# Antibody substitutions at a loop and strand surface of L-ectoine synthase

A leucine in a surface loop of bacterial L-ectoine synthase offers a hydrophobic foothold among largely polar neighbours. The binder examined here is an antibody Fv that covers this leucine and the adjacent strands. All structures and binding outcomes below come from prediction, and none has been measured.

Target sequence: MIVRYAEQEVNGPNYSTFETGTSLRLLTRVDGVGFSFHDTHLLANSTLNLWYKNHIEANYIIEGEGELENLETGEVFPVRPGFMYTLDKNDRHQMRTTTAMRIICVFTPALVGSEKHDQDGSYPLL

Starting Fv: VH: EVQLVESGGGLVQPGGSLRLSCAASGFTDNFKLYHWVRQAPGKGLEWVAYILADSNNKSYADSVKGRFTISADTSKNTAYLQMNSLRAEDTAVYYCARSTYPEFLSLAYWGQGTLVTVSS VL: DIQMTQSPSSLSASVGDRVTITCRASQSSVSSVAWYQQKPGKAPKLLIYSTSSLQSGVPSRFSGSRSGTDFTLTISSLQPEDFATYYCQQGYSDPWTFGQGTKVEIK

A model of the two together, with the target as the first chain:
Amino acid sequence: MIVRYAEQEVNGPNYSTFETGTSLRLLTRVDGVGFSFHDTHLLANSTLNLWYKNHIEANYIIEGEGELENLETGEVFPVRPGFMYTLDKNDRHQMRTTTAMRIICVFTPALVGSEKHDQDGSYPLL
Amino acid sequence: EVQLVESGGGLVQPGGSLRLSCAASGFTDNFKLYHWVRQAPGKGLEWVAYILADSNNKSYADSVKGRFTISADTSKNTAYLQMNSLRAEDTAVYYCARSTYPEFLSLAYWGQGTLVTVSS
Amino acid sequence: DIQMTQSPSSLSASVGDRVTITCRASQSSVSSVAWYQQKPGKAPKLLIYSTSSLQSGVPSRFSGSRSGTDFTLTISSLQPEDFATYYCQQGYSDPWTFGQGTKVEIK
Repeated sequence: MIVRYAEQEVNGPNYSTFETGTSLRLLTRVDGVGFSFHDTHLLANSTLNLWYKNHIEANYIIEGEGELENLETGEVFPVRPGFMYTLDKNDRHQMRTTTAMRIICVFTPALVGSEKHDQDGSYPLL
Repeated sequence: EVQLVESGGGLVQPGGSLRLSCAASGFTDNFKLYHWVRQAPGKGLEWVAYILADSNNKSYADSVKGRFTISADTSKNTAYLQMNSLRAEDTAVYYCARSTYPEFLSLAYWGQGTLVTVSS
Repeated sequence: DIQMTQSPSSLSASVGDRVTITCRASQSSVSSVAWYQQKPGKAPKLLIYSTSSLQSGVPSRFSGSRSGTDFTLTISSLQPEDFATYYCQQGYSDPWTFGQGTKVEIK
């Protein structure tokens, strides 16, 4: 059983800030459970261009509103609390926040915890 | 002990400039979302700006856009508010405040405030 | 911009009374608010975050709730030290906004 409190983890190596917010990686590869688990916060009025070439990501919106666009198809989905989406085919996508947003993210294969998005919006395999 | 200490307030003529500082100490978390909130004499609270220090992401109230600039020096754990083209309605106590992870939509920590008076 | 409208603007109550302050968000997209207490000459103090979560060190007589766009701060049994002005605040959308405040006076 693995137990963590987010406020105790924010001073460690698994906390990352980026231009539009923060990501706290509460489970990582060394935990050995086959996926990583992230508590992500986005600032309002932000746009993220993302393309996870090396991972499948599932996302669950706890707070916030915005839009999700599949950049391959042009389809746009309203984002609100209770919305789930999964990038199961390495889908290029854009998240546009209207309000501040909190997202629970799950990646497989697991992140090491130190990864940052590259120029294409992917995490490298480590 | 967690502490936010504002400085740089004072008396200034309309059209003048001031730079406020907010020195942070005792914080153990890396979530550095700094805010400025002001309160005119006898009035309520008005949010002014925030900065997420590590990302340099900023937001401003409409009343100060184009005149005020928020910035941060993460090596000094200090946030700043550069106030230009000051007007009489900018007269207020200016508070530095900080959100904390995981709750980023509220202001858990406040400084004591610094008074800015804009008058001829 | 999201407006936060507090009511009442002031009230008088006796020690032991149940006090209720309401804050209405101008948009239904506001899903949470914070509540602050401010005493004369002092900085505001966070009481409630995320609508109903009590900040560490805040007495349990304070509570918060939501019904639609109406957010409520309740003091279940008013104490002499609760004489202050109370503010609600949203940070859900930029710009961040406060309610205009509610002054609570002890009768």

Residues are numbered sequentially along each chain, without an antibody numbering scheme, and binder residues are labelled VH or VL.

In the starting model, VH Y50, L52 and N57 of CDR-H2 gather around the leucine, target L43. CDR-H1 meets target N11, Y15 and T22. In CDR-H3, VH Y101 lies against target V10, Y15, L24 and H41 and hydrogen-bonds to target D39, while VH F104 rests on target H41 and A100. VL Y92 forms a backbone hydrogen bond with target A100. Each trial modifies the best design so far and is compared with it.

## 1. VH F31->Y + VH L52->Y

VH F31->Y + VH L52->Y is predicted to impair binding. In the starting design, VH F31 of CDR-H1 lies on target Y15 and T22, and VH L52 of CDR-H2 lies on target L43. Both substitutions add a hydroxyl to a nonpolar contact, and the second also adds bulk. The variant has no reliable docked position, so its contacts cannot show which change is responsible. Neither is kept.

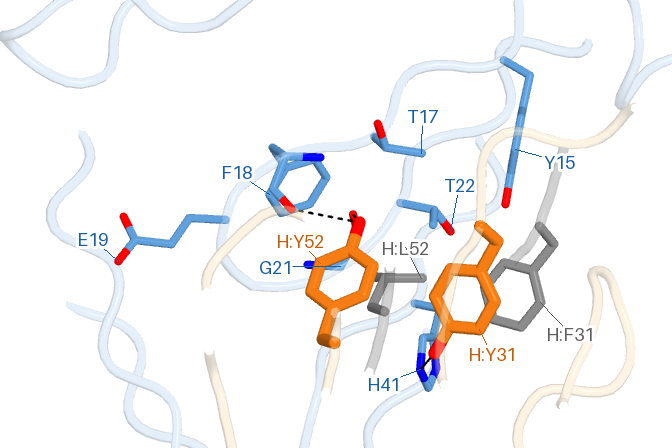
VH F31->Y + VH L52->Y near target Y15, T17 and T22, with old side chains in gray, new ones in orange and target residues in blue. Dashes in these pictures mark polar contacts in a single prediction; some don't hold up in repeat predictions, and the text doesn't count them.

## 2. VL D94->S

VL D94->S is predicted to be strongly deleterious. The aspartate, in CDR-L3, only grazes target A44 and N45, yet with serine the Fv cannot be placed with confidence. Such marginal contacts do not explain so large an effect. The starting design stands.

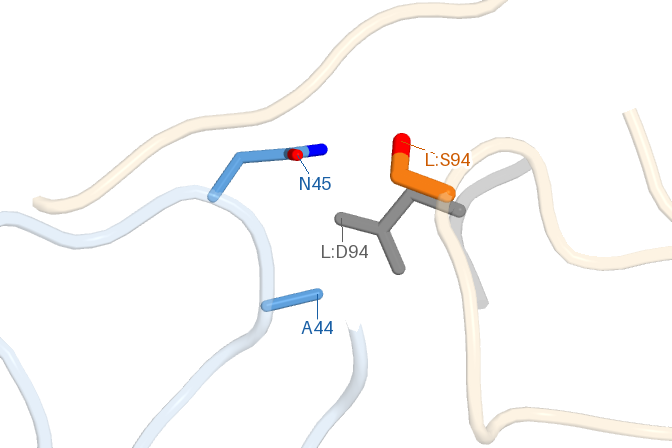
VL D94->S beside target A44 and N45.

## 3. VH L52->Y

On its own, VH L52->Y is predicted to impair binding severely. The leucine makes a compact aliphatic contact with target L43, whereas the tyrosine variant yields no dependable complex. A long, rigid ring may be difficult to fit between CDR-H2 and the target. This substitution could account for the loss in trial 1, leaving the effect of VH F31->Y unresolved. Leucine is retained.

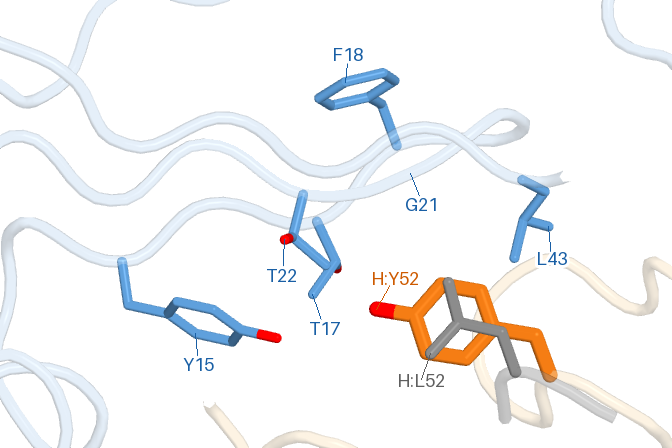
VH L52->Y with target T17, G21, T22 and L43.

## 4. VH N57->F

For VH N57->F, binding is predicted to improve greatly. The asparagine in CDR-H2 touches only target L43, while phenylalanine keeps that contact and extends to target T20 and S46. Elsewhere, VH L52 gains contact with target T17, and VL S31 forms a hydrogen bond to target E63. A broad nonpolar ring probably covers the leucine and its neighbours better than a small amide can. This variant becomes the best design so far.

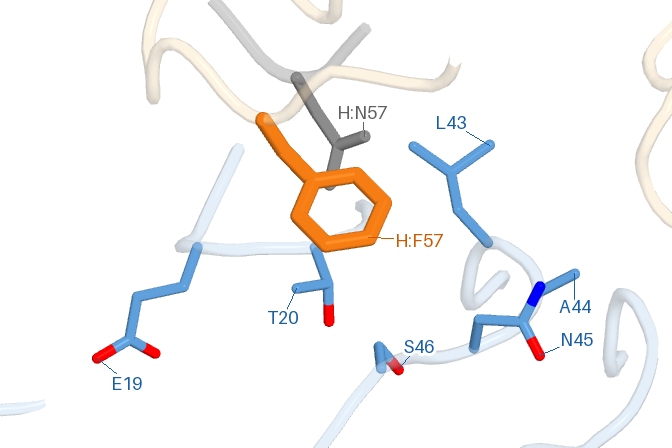
VH N57->F among target T20, L43 and S46.

## 5. VH F104->W

VH F104->W is predicted to be beneficial. In the best design so far, this CDR-H3 phenylalanine rests only against target H41. Tryptophan hydrogen-bonds to that histidine and spreads across target H41, L42, L43, A100 and M101. VH N30 also gains a hydrogen bond to the backbone of target G12, and VH L105 reaches target A100. The indole, which offers a larger surface and an NH donor, appears well suited to a patch that mixes histidine with nonpolar residues. The substitution is carried forward.

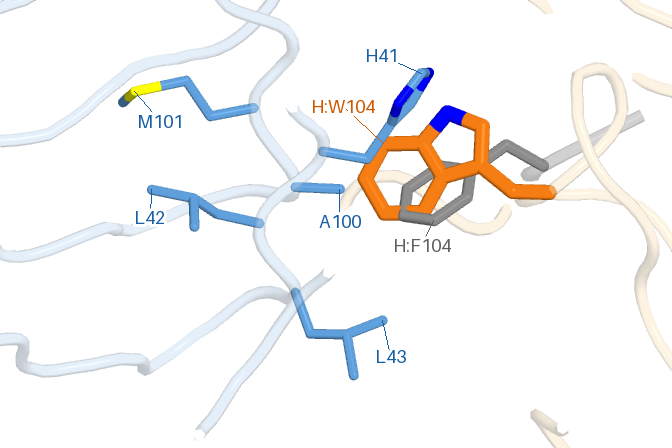
VH F104->W against target H41, L42, L43, A100 and M101.

## 6. VH L33->Y

A large loss follows VH L33->Y, which is predicted to impair binding. The CDR-H1 leucine has joined the cluster around target L43, and replacing it leaves no credible binding arrangement. As at VH position 52, tyrosine may crowd a space that leucine fills adequately. The change is discarded.

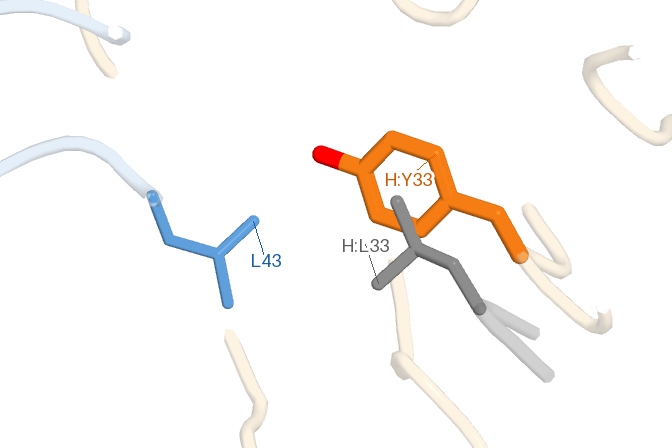
VH L33->Y next to target L43.

## 7. VL Y92->L + VL D94->N

Together, VL Y92->L + VL D94->N are predicted to improve binding. At this stage, VL Y92 in CDR-L3 hydrogen-bonds to target E63. Leucine gives up that bond, lies against target E63 and T99, and preserves the backbone hydrogen bond with target A100. VL S32 gains a hydrogen bond to target E63, possibly compensating for the lost hydroxyl. The VH N30 and L105 contacts gained in trial 5 disappear.

VL N94, like the aspartate, only skims target A44 and N45. Its acceptance suggests that lost charge alone does not explain trial 2. The gain cannot be assigned to either substitution separately, and both are kept.

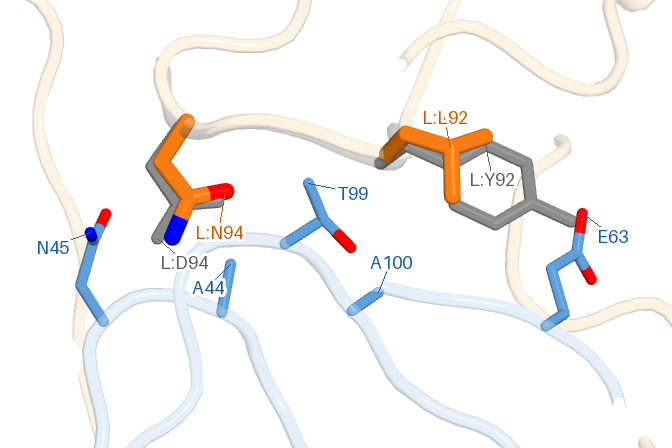
VL Y92->L + VL D94->N with target A44, N45, E63, T99 and A100.

## 8. VH L52->F + VH F57->L

The pair VH L52->F + VH F57->L is predicted to be deleterious. VH F52 keeps the leucine's contacts with target T17, G21 and L43 and adds target T22. VH L57 retains target L43 but no longer reaches target T20 or S46. VH L33 and Y50 also lose contact with target L43. Exchanging the ring and the branched side chain seems to loosen the cluster, although their separate effects are unknown. VH L52 and F57 stay.

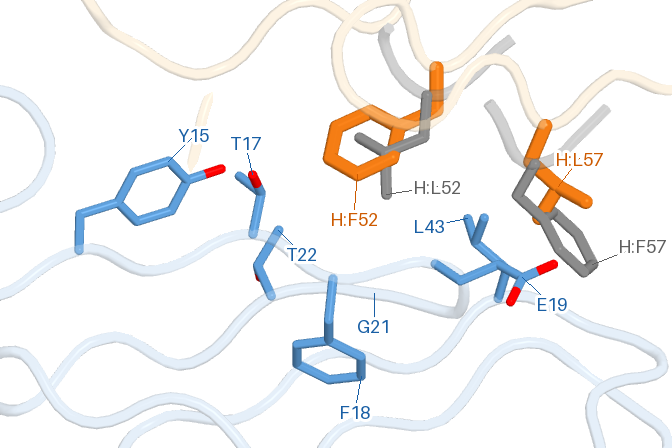
VH L52->F + VH F57->L near target T17, G21, T22 and L43.

## 9. VH S55->P

VH S55->P is predicted to impair binding. The CDR-H2 serine sits against target E19 and hydrogen-bonds to its backbone. Proline touches target F18 and E19 but has no donor for that bond. VH D54 gains a backbone hydrogen bond to target T17, but both it and VH L52 stop packing against that threonine, and VH L33 leaves target L43. The missing bond and a more constrained loop plausibly outweigh the new contacts. Serine is retained.

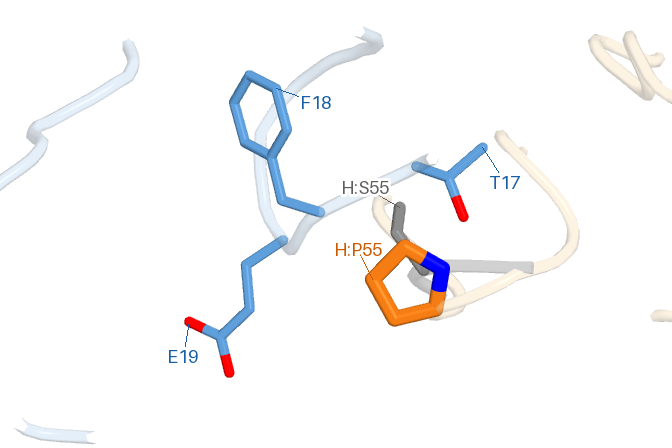
VH S55->P beside target T17, F18 and E19.

## 10. VH P102->Q

Binding is predicted to improve with VH P102->Q. By now, this CDR-H3 proline makes only glancing contact with target E7, H41 and R102, and glutamine merely brushes target E7. Next to it, VH Y101 regains contact with target Y15, while VH W104 loses target L42. The glutamine side chain does little to explain the gain, which may instead come from freeing the loop backbone. The substitution joins the best design so far.

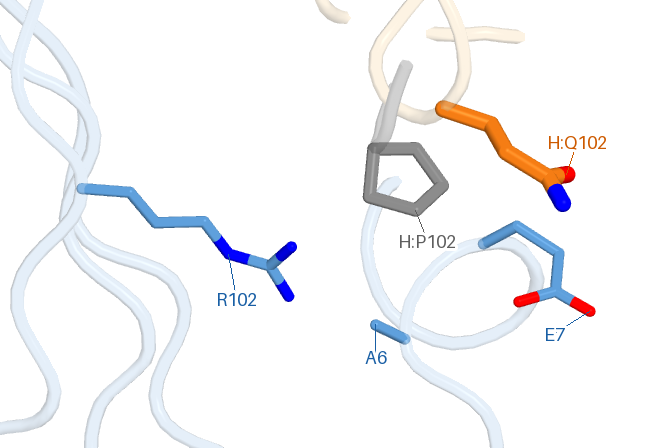
VH P102->Q near target A6, E7 and R102.

## 11. VH L105->P

VH L105->P is predicted to be highly deleterious. The CDR-H3 leucine has only faint contact with target E63 and A100, and proline has no stable contact at all. The losses extend further, as VH W104 leaves target M101, VH L33 leaves target L43 and VL L92 leaves target T99. Proline probably distorts the backbone next to the tryptophan and shifts the wider interface. Leucine stays.

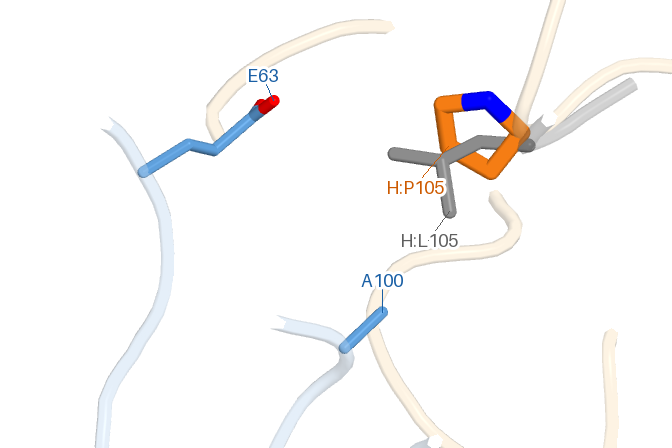
VH L105->P with target E63 and A100.

## 12. VH D29->N

VH D29->N is predicted to be neutral. The CDR-H1 aspartate lies at the fringe of target V10 and N11. With asparagine, both VH N29 and N30 form backbone hydrogen bonds to target N11. VH W104 recovers target L42, while VH L33 loses target L43. These shifts bring no net advantage, suggesting that the charge here matters little. The substitution is not adopted.

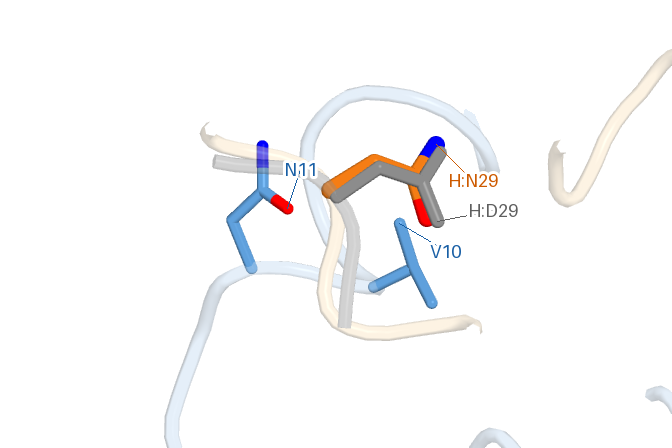
VH D29->N beside target V10 and N11.

## 13. VH Q102->S

With VH Q102->S, binding is predicted to remain about the same. Serine, like glutamine, scarcely reaches target E7, and VH W104 regains target L42. The equivalence of a short and a long polar side chain supports the inference that trial 10 benefits from removing proline. Glutamine is kept.

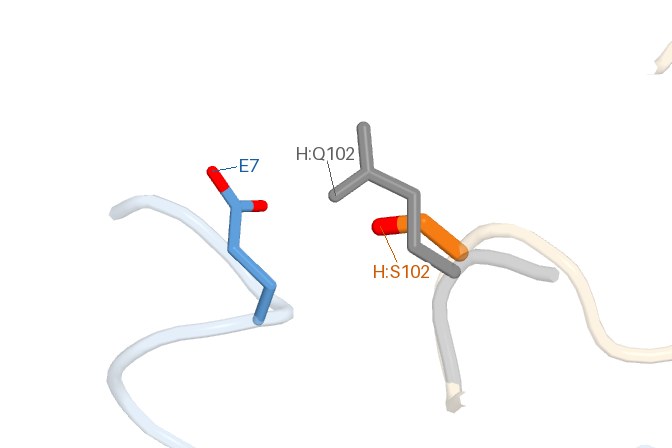
VH Q102->S near target E7.

## 14. VH Y101->W

VH Y101->W is predicted to have no appreciable effect on binding. The CDR-H3 tyrosine lies against target A6, V10, Y15, L24 and H41 and hydrogen-bonds to the side chain and backbone of target D39. Tryptophan loses those bonds and the target Y15 contact, but keeps the others and rests against target D39. VH N30 gains target V10, and VH W104 gains target L42. The larger ring and these added contacts may offset the lost hydrogen bonds. Tyrosine remains.

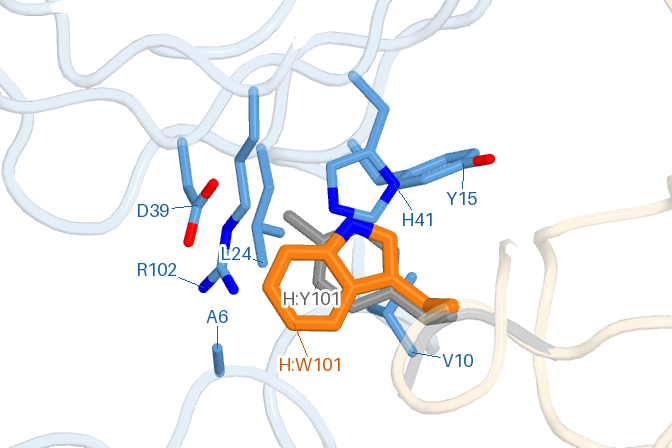
VH Y101->W among target A6, V10, Y15, L24, D39 and H41.

## What the target favors

The best design overall is the one from trial 10, carrying VH N57->F + VH P102->Q + VH F104->W + VL Y92->L + VL D94->N. It is predicted to bind far better than the starting Fv, and its interface is modelled with confidence.

Final Fv: VH: EVQLVESGGGLVQPGGSLRLSCAASGFTDNFKLYHWVRQAPGKGLEWVAYILADSNFKSYADSVKGRFTISADTSKNTAYLQMNSLRAEDTAVYYCARSTYQEWLSLAYWGQGTLVTVSS VL: DIQMTQSPSSLSASVGDRVTITCRASQSSVSSVAWYQQKPGKAPKLLIYSTSSLQSGVPSRFSGSRSGTDFTLTISSLQPEDFATYYCQQGLSNPWTFGQGTKVEIK

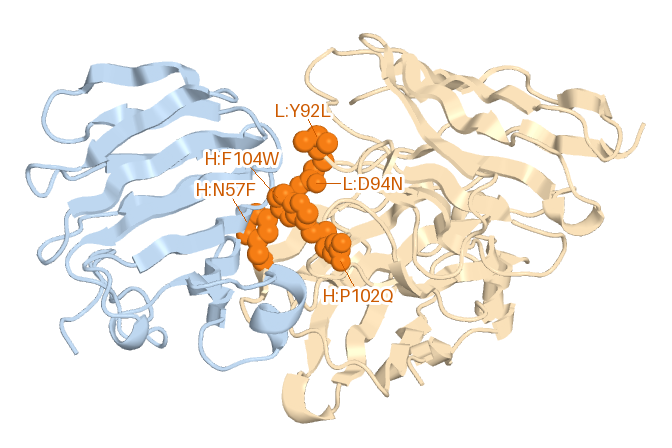
The whole final complex, with the target in pale blue, the binder in pale orange and side chains that differ from the start as orange spheres.

The predictions favor a nonpolar enclosure around target L43, built from VH L33, Y50, L52 and F57. Leucine suits VH positions 33 and 52, while an aromatic ring at VH position 57 also reaches target T20 and S46. Around target H41, they favor large aromatics, with tryptophan at VH position 104 and either tyrosine or tryptophan at VH position 101.

Polar contacts border this core. VH S55 bonds to the backbone of target E19, VL S31 to target E63, and the VL L92 backbone to target A100. VL L92 and N94 are supported only as a pair. VH position 29 accepts aspartate or asparagine, and VH position 102 accepts glutamine or serine.

The predictions argue against tyrosine at VH positions 33 and 52, proline at VH positions 55, 102 and 105, and serine at VL position 94. The last three of these positions make little direct contact, so even peripheral residues in the binding loops warrant care.